# Helical Minibinder Recognition of a Flavobacterium Thioredoxin-like Protein

Target, a thioredoxin-like protein from Flavobacterium: MKTTAIVVLMLFAGSAFGQWQSDLKAAIKEASATDKKVLLYFTGGEDCENCIQLQQQVLETTEFLAYAREHFVLVRQDFLSKENLEENLLIVEKYNKDGFFPLVVIIGGNAKRIGQIGVYQNETPGQYIDKLRALAH
Starting binder, an 88-residue helical minibinder: GLSKKLREEFVKFVKDILKEMPLSKEDKDEILKMLENEDDDAEAFIKVYKKLSSLFNKKAKKGEKNFPFRKFVKEFLKFLKKYLKEKQ

Structure prediction before any mutation:
């Protein structure tokens, strides 16, 4: 496993190779089948400075991805992207009713929200992982 | 394909919301330009929403808890539902 390959794939954006995916329904099914939870990340994209900071300082780091591999199926949702707008609207109404981003939502295999983390407060990967552990327990 | 009336209603809604938001004249003008410069209605709605959401996120990061953005989100989602019904 080469760190360079993972970093290059993340720099080109789109669906993450290996961990980040865009299909929430498939992710919930996988989480249920593997006794994991879903981590659903709502991003505002290029115009969201706080989203970019969260991604670069936590969500794309090797420390976070190593932790997440053991506990979550990772889903990235571009908030209301034009592609699949009808499906994206249904997801937003269920898991992000207030329309904020960034928003990280923890979802159980039964599709119910367990907890969430809102505005990024410049936590380190370790501090952010600690917040996730507290929500999952 | 969106009816001219729905686009006009959205523009009015945005102008009304901007009057109530604590935004600079420069930010308000930029948002209105986004509406003028985008011919695709869905793209225009989403661009305006993302810009407004980003601006309010900066205020929430500074500790504003009862963010007045919630009413905007509810009304915006109603416009999106109406848009999708007209497209179908």
């Amino acid at each position: 496993m080469k760190t360079t390959a993972i970093v290059v794939l993340m720099l080109f954006a789109g669906s993450a190779f290996g961990q980040w995916q865009s299909d929430l329904k498939a992710a919930i099914k996988e989480a249920s089948a593997t006794d994991k939870k879903v981590l659903l990340y709502f991003t505002g994209g290029e115009d969201c400075e706080n989203c970019i900071q969260l991604q670069q300082q936590v969500l794309e780091t090797t420390e976070f991805l190593a932790y997440a591999r053991e506990h979550f199926v990772l889903v990235r949702q571009d908030f209301l992207s034009k592609e699949n707008l009808e499906e994206n609207l249904l997801i937003v109404e269920k898991y992000n009713k207030d329309g904020f981003f960034p928003l990280v939502v923890i979802i159980g295999g039964n599709a119910k929200r367990i907890g969430q983390i809102g505005v990024y407060q410049n936590e380190t990967p370790g501090q952010y992982i600690d917040k996730l552990r507290a929500l999952a327990h | 394909g969106l009816s001219k009336k729905l686009r006009e209603e959205f523009v009015k809604f945005v102008k009304d919301i901007l009057k109530e938001m604590p935004l600079s004249k420069e930010d308000k003008d930029e948002i209105l330009k986004m509406l003028e410069n985008e011919d695709d209605d869905a793209e225009a709605f989403i661009k305006v929403y993302k810009k407004l959401s980003s601006l309010f996120n900066k205020k929430a990061k500074k500790g504003e808890k009862n963010f007045p953005f919630r009413k905007f989100v509810k009304e915006f989602l109603k416009f999106l539902k109406k848009y999708l019904k007209e497209k179908q």

The target site combines helical residues, among them Gln53, Leu85, Leu89 and Glu93, with loops carrying Asp47, Phe79, Leu80, Lys82, Lys97 to Phe101 and Val119. It is therefore mostly greasy, with aromatic rings and exposed backbone in the loops and charges around the edge.

The starting binder covered this site with helices 3 and 4. On helix 3, binder Ile46 and Tyr49 lay against target Phe79, Leu80 and Lys82, while Ser54 and Asn57 hydrogen-bonded to loop backbone. On helix 4, Phe69, Val73, Phe76, Leu77 and Leu80 supplied nonpolar contacts, and Arg70 and Lys81 paired with target Asp98 and Glu93.

Every structure and binding effect described here was computed, not measured, and may be mistaken. Each variant is compared with the baseline, the best design up to that point.

## 1. D40G, A42M, E43K and I46A

These four mutations fell at the start of helix 3 and the loop before it. In the baseline, Asp40 formed a salt bridge with target Lys82, Ala42 and Glu43 rested against the same lysine, and Ile46 touched target Leu80 and Lys82.

Predicted affinity was much lower, and the baseline stayed unchanged. The model gave no trustworthy interface, so no new contacts can be described. A likely contributor is charge: the variant removed one acid near target Lys82 and replaced another with a lysine. The four effects cannot be separated.

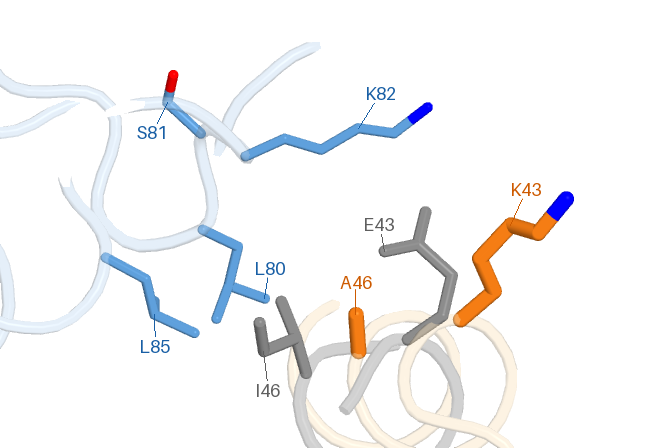
Close-up of I46A and E43K near target Leu80 and Lys82, with the old side chains in gray, the new ones in orange and the target's residues in blue. These views use one predicted model apiece and draw its polar contacts as dashes; the description keeps to bonds found in a majority of the models.

## 2. L77V

Leu77, on helix 4, lay against target Leu89. The mutation shortened this side chain but kept it nonpolar.

Predicted affinity was essentially unchanged, and the baseline was kept. Val77 now touched target Glu93 instead of Leu89. The likely reason for so small an effect is that the two side chains are similar in character and differ little in size.

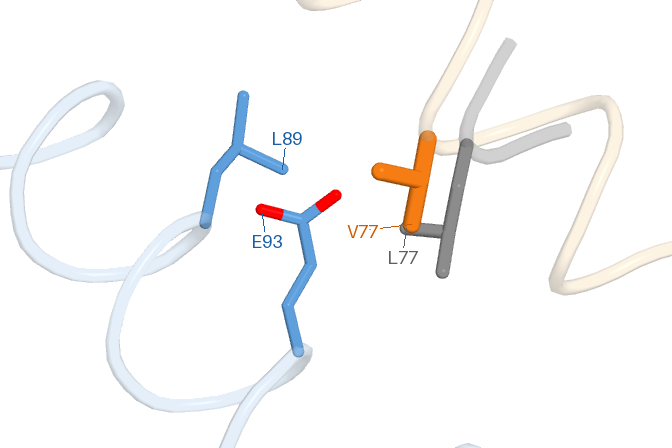
Close-up of L77V beside target Leu89 and Glu93.

## 3. K58R and F76I

Lys58, on helix 3, had no steady contact with the target. Phe76, on helix 4, lay against target Leu80.

The baseline stood, as predicted affinity barely moved. Arg58 only grazed target Glu49, and Ile76 lost steady contact. Elsewhere, the salt bridge from binder Lys50 to target Asp78 disappeared, while Ser53 gained a hydrogen bond to the backbone of target Gly99 and Phe56 met target Phe100. These gains may have offset the losses.

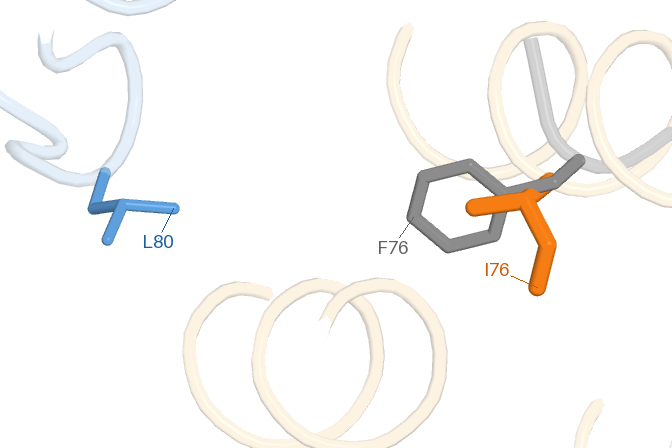
Close-up of F76I beside target Leu80.

## 4. L80V

Binder Leu80, on helix 4, touched target Leu85 and Leu89. Valine offered a smaller nonpolar surface at the same place.

The variant matched the baseline in predicted affinity and was not carried forward. Val80 still touched both target leucines, which probably explains why the loss of bulk mattered little.

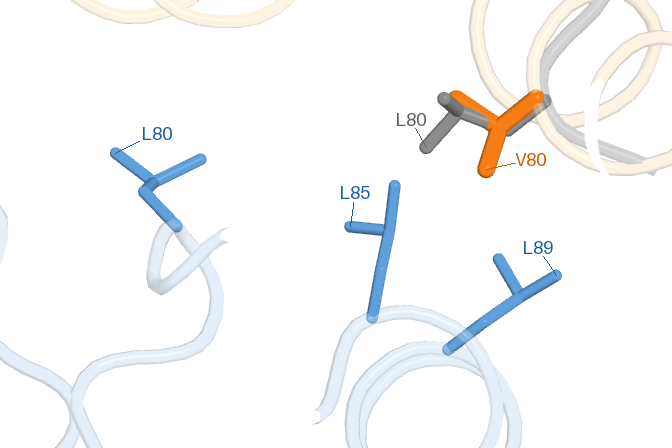
Close-up of L80V beside target Leu85 and Leu89.

## 5. N57L and K81H

Asn57, on helix 3, hydrogen-bonded to the backbone of target Phe101. Lys81, on helix 4, formed a salt bridge with target Glu93.

Predicted affinity held level, so the baseline remained. Leu57 lost the hydrogen bond and made only light contact with target Asn50, Phe101, Pro102 and Val119. His81 touched target Leu89 and Glu93 and hydrogen-bonded to the glutamate. The new polar contact may have preserved part of what the lysine offered, but the pair does not show what either mutation did alone.

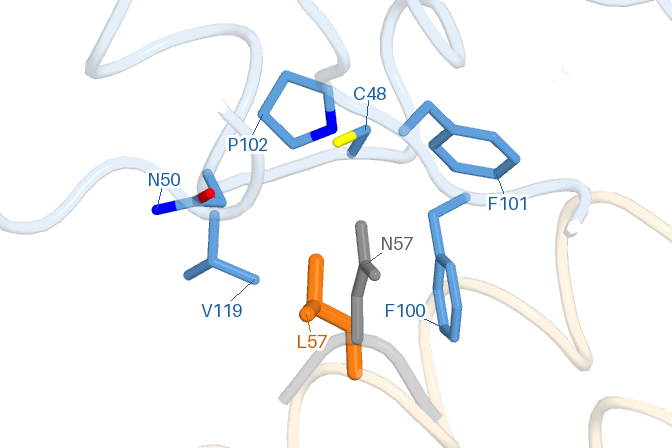
Close-up of N57L near target Asn50, Phe101 and Val119.

## 6. Y49S and F67H

Tyr49, on helix 3, lay against target Phe79 and Leu80 and hydrogen-bonded to the backbone of target Gly99. Phe67, in the loop before helix 4, had no steady target contact.

Predicted affinity fell, and the baseline was retained. No reliable interface was modelled. Serine is too small to replace the tyrosine's aromatic surface, which is a plausible cause, although F67H could also have contributed.

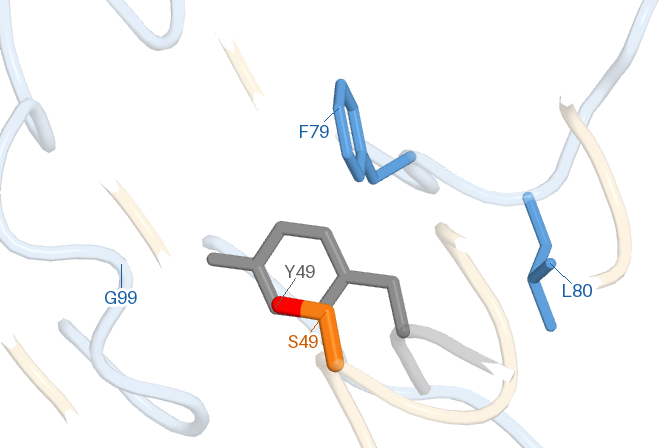
Close-up of Y49S beside target Phe79, Leu80 and Gly99.

## 7. S53G

Ser53 sat on the target-facing side of helix 3, where it only brushed target Phe101. Glycine removed its side chain.

This variant had lower predicted affinity and left the baseline in place. The whole pose shifted. Tyr49 lost its hydrogen bond to the Gly99 backbone, Phe69 lost target Phe100 and Val73 lost target Asp98. Because Ser53 itself contributed so little contact, the harm was probably indirect; glycine's flexibility within a helix is one possible cause.

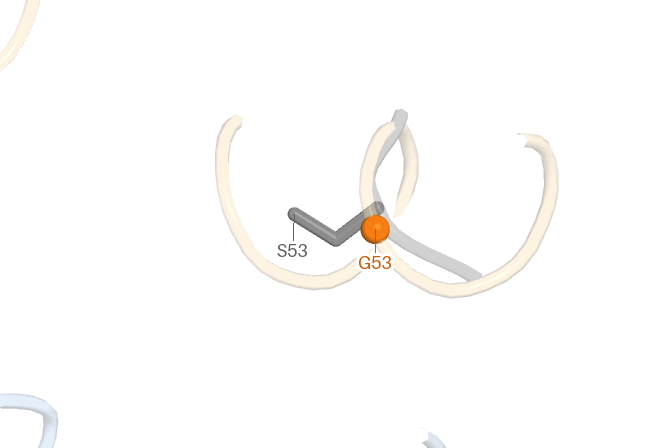
Close-up of S53G, with the old binder laid onto the new pose and no target residue close enough to be drawn.

## 8. V73F and K81R

Val73, on helix 4, touched target Asp98 and Gly99. Lys81, farther along the helix, formed a salt bridge with target Glu93.

Predicted affinity was higher, and both mutations entered the baseline. Phe73 reached target Val92 and Lys97 as well as Asp98 and Gly99. Arg81 kept the salt bridge and also lay against target Leu89. Larger side chains with broader contact may explain the gain, but the pair leaves their individual shares unknown.

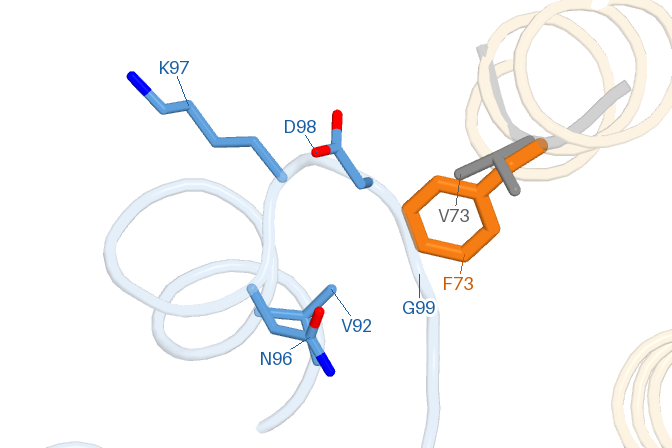
Close-up of V73F near target Val92, Lys97, Asp98 and Gly99.

## 9. F73T

Phe73 now lay against target Val92, Lys97, Asp98 and Gly99. Threonine replaced this broad aromatic surface with a small, partly polar one.

Predicted affinity was about the same, and Phe73 stayed in the baseline. Thr73 touched target Asp98 and hydrogen-bonded to its backbone. That polar contact may have compensated for the lost surface, so the preceding gain cannot be assigned to the phenylalanine with confidence.

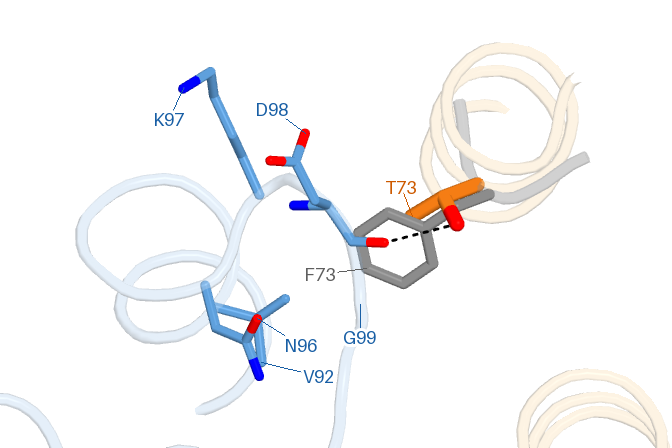
Close-up of F73T near target Val92, Lys97, Asp98 and Gly99.

## 10. I46D, Y49L, F73R and Y83I

On helix 3, Ile46 touched target Leu80, while Tyr49 met Phe79, Leu80 and Phe101 and hydrogen-bonded to the Gly99 backbone. On helix 4, Phe73 covered target Val92, Lys97, Asp98 and Gly99, and Tyr83 lay against Leu85.

Predicted affinity dropped sharply, and the baseline did not change. The model offered no dependable interface. Placing a charged aspartate where Ile46 had met a leucine is a likely source of trouble, but four simultaneous mutations prevent a firm assignment.

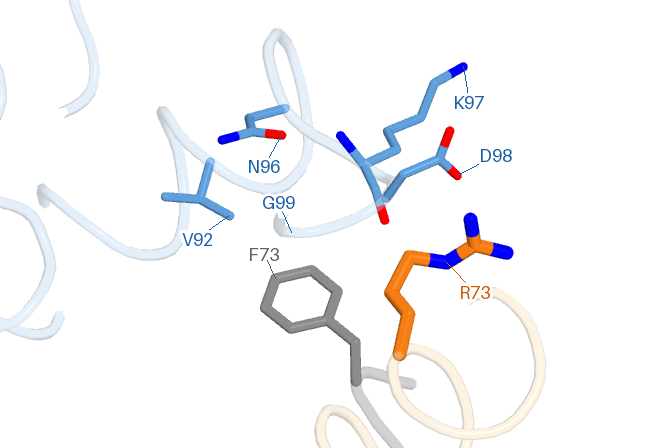
Close-up of F73R, laid onto the earlier design's pose, near target Val92, Lys97 and Asp98.

## 11. K50M and S53N

Both positions lie on helix 3. Lys50 touched target Leu80, and Ser53 grazed target Gly99 and Phe101.

Predicted affinity rose, and both mutations joined the baseline. Met50 lay against target Gly44, Asp47, Phe79 and Phe101. Asn53 touched Phe101 and hydrogen-bonded to its backbone. These contacts appeared even as Asp40 lost its salt bridge with target Lys82. An uncharged side chain at 50 probably suits the aromatic surroundings better, though the two mutations were not tested separately.

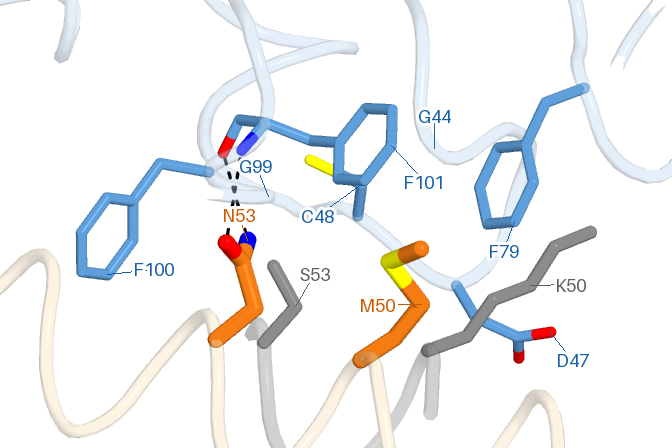
Close-up of K50M and S53N near target Asp47, Phe79 and Phe101.

## 12. S54N

Ser54, next along helix 3, had no steady target contact in the current baseline. Asparagine gave it a longer polar side chain.

The result was higher predicted affinity, and S54N was carried forward. Asn54 hydrogen-bonded to the backbone of target Asp47 and Glu49 and lay against Glu49. As the only mutation, it can be credited with the gain; its extra polar reach is the likely reason.

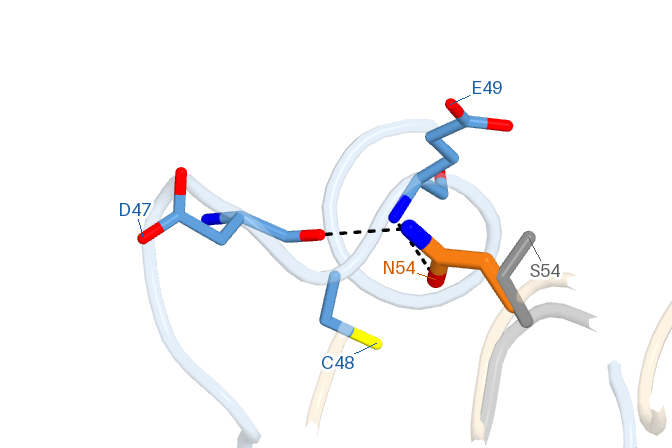
Close-up of S54N near target Asp47, Cys48 and Glu49.

## 13. F69L

Phe69, near the start of helix 4, lay against target Phe100. Leucine kept the position nonpolar but removed the ring.

Predicted affinity stayed level, leaving the baseline as it was. Leu69 merely skimmed target Gly99. Meanwhile, Lys58 gained a salt bridge with target Glu49, and Phe73 gained contacts with Lys97 and Asp98. These may have balanced the weaker contact at position 69.

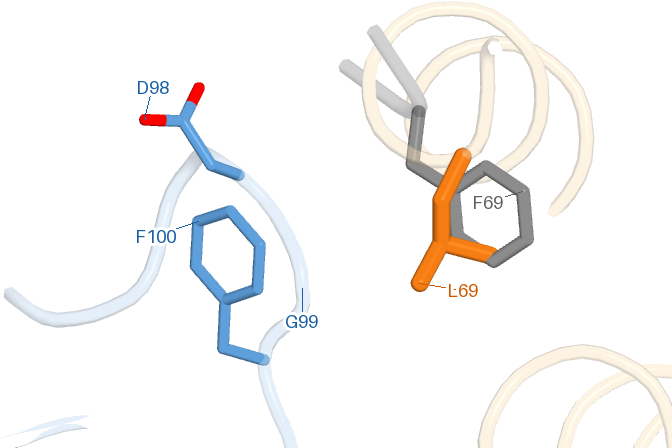
Close-up of F69L near target Asp98, Gly99 and Phe100.

## 14. L84I

Leu84, near the end of helix 4, rested against target Leu85. Isoleucine changed the shape of the side chain but not its nonpolar character.

No real difference in predicted affinity emerged, and the baseline was kept. Ile84 touched target Leu85, Glu86 and Leu89. The additional contacts did not translate into a predicted gain, and the contacts alone do not explain why.

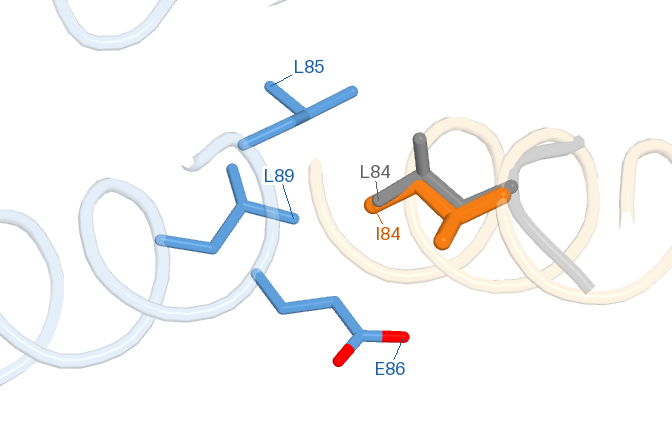
Close-up of L84I near target Leu85, Glu86 and Leu89.

## 15. I46L and F76Y

Ile46, on helix 3, touched target Leu80. Phe76, on helix 4, lay against target Phe79.

Predicted affinity was nearly identical, so neither mutation was adopted. Leu46 reached Phe79 as well as Leu80, and Tyr76 still met Phe79. Both replacements preserved the general character of the originals, the probable reason for the small effect.

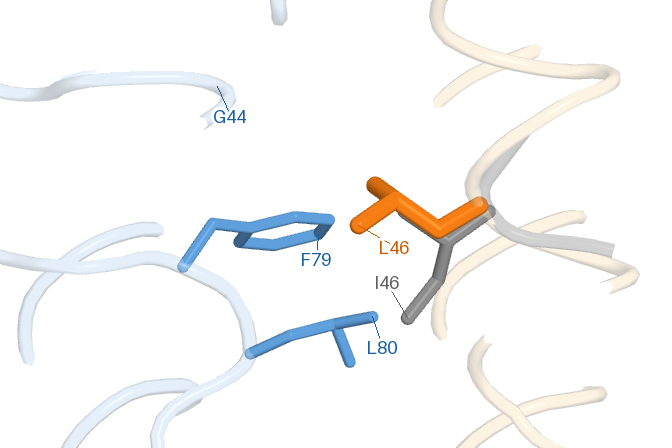
Close-up of I46L near target Phe79 and Leu80.

## 16. D41L, A42L, I46F and L77V

Asp41 and Ala42, at the start of helix 3, had no steady target contact. Ile46 touched target Leu80, and Leu77, on helix 4, met Phe79, Val92 and Glu93.

Predicted affinity increased, and all four mutations entered the baseline. Leu42 lay against target Lys82, Phe46 covered Phe79 and Leu80, and Val77 moved to Leu89. Leu41 still had no steady contact. Greater nonpolar coverage from Leu42 and Phe46 is a reasonable explanation, but no variant isolated either one.

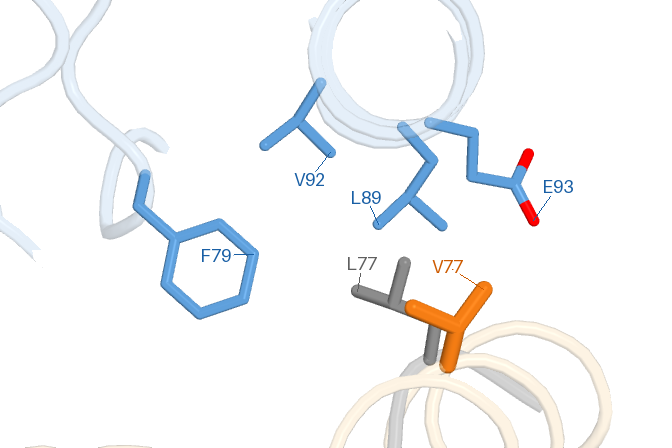
Close-up of L77V near target Phe79, Leu89, Val92 and Glu93.

## 17. V48A and F69L

Val48, on helix 3, had no steady target contact. Phe69, on helix 4, lay against target Gly99 and Phe100.

Predicted affinity was lower, and the baseline remained in force. Ala48 still made no steady contact, while Leu69 kept Phe100. Tyr49 and Met50 both lost target Phe79, and Met50 also lost Leu80. Since F69L alone had made little difference in an earlier baseline, V48A is the likelier culprit, perhaps through lost bulk within the binder. The target contacts cannot settle this.

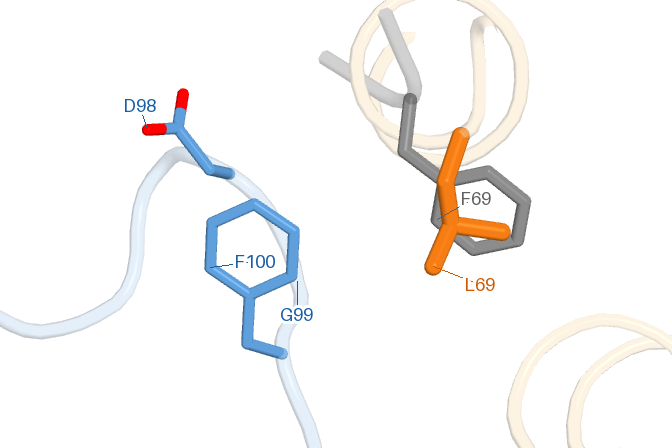
Close-up of F69L near target Asp98, Gly99 and Phe100.

## 18. K47A and F69M

Lys47, on helix 3, only skirted target Asp47. Phe69 touched target Gly99 and Phe100.

There was no meaningful change in predicted affinity, and the baseline stood. Ala47 lost its slight contact, while Met69 still lay against Phe100. Retaining a sizeable nonpolar side chain at 69 may have limited the effect.

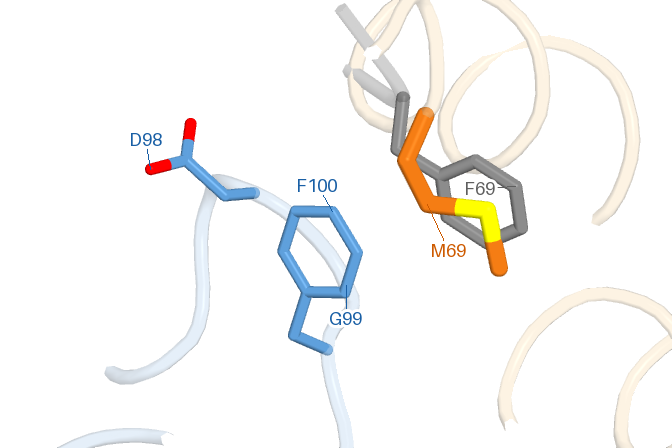
Close-up of F69M near target Asp98, Gly99 and Phe100.

## 19. M50I and F69N

Met50, on helix 3, touched target Gly44, Asp47, Phe79, Leu80 and Phe101. Phe69 lay against Gly99 and Phe100.

Predicted affinity again matched the baseline, which was not replaced. Ile50 kept Gly44, Asp47 and Leu80 and added Cys48, but lost both phenylalanines. Asn69 still touched Phe100. The surviving contacts may explain the tolerance, although opposing effects could be hidden in the pair.

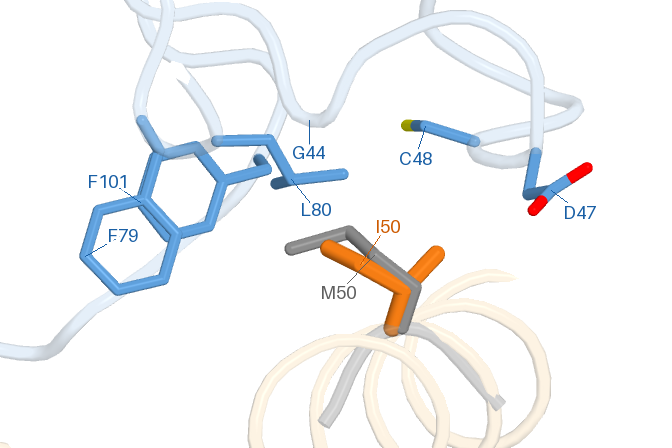
Close-up of M50I near target Asp47, Phe79, Leu80 and Phe101.

## The final design

The best design overall was variant 16, which also carried the mutations adopted in variants 8, 11 and 12. Its predicted affinity was much higher than that of the starting binder, and its interface was modelled with confidence.

Final binder: GLSKKLREEFVKFVKDILKEMPLSKEDKDEILKMLENEDDLLEAFFKVYMKLNNLFNKKAKKGEKNFPFRKFFKEFVKFLRKYLKEKQ

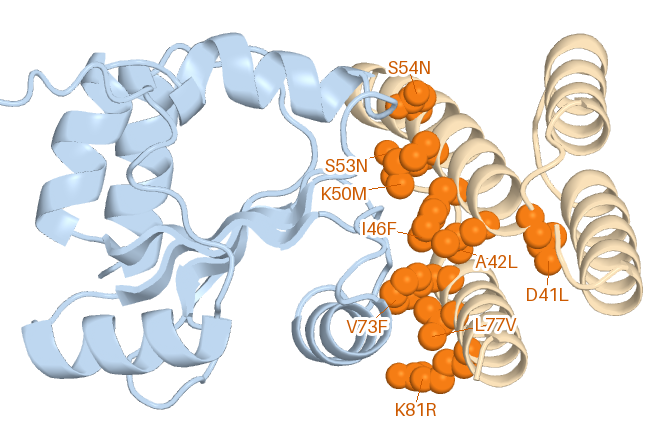
The whole final complex, with the target in pale blue, the binder in pale orange and side chains that differ from the start shown as orange spheres.

## What this target wants from a binder

The predictions favor a nonpolar face on helix 3 against target Phe79, Leu80 and Phe101. Position 46 appears to need a greasy side chain: leucine was tolerated and phenylalanine belonged to a successful group, whereas alanine and aspartate appeared in groups that failed badly. Tyr49 is best kept, since both variants that replaced it did poorly, though neither tested it alone. At position 50, methionine arrived with a gain and isoleucine was tolerated.

Polar side chains suit the neighboring loop backbone. Asn54 has the clearest support, because S54N was tested alone. Asn53 is promising but arrived together with Met50, while glycine at 53 was harmful by itself. Asn57 makes a hydrogen bond in the final model, yet the level result for N57L, paired with K81H, means it is not proven essential.

Helix 4 needs broad nonpolar contact but is more forgiving. Position 73 accepted phenylalanine or threonine, position 69 tolerated several replacements, and modest changes at 77, 80 and 84 had little effect when made alone. At 81, a side chain able to engage target Glu93 is a sensible choice, with arginine present in the final design.

The predictions advise against adding positive charge near target Lys82, putting a charge against the greasy surface around target Leu80, or introducing glycine into helix 3. They also suggest caution at positions that do not touch the target, such as Val48, which may support the interface from within the binder.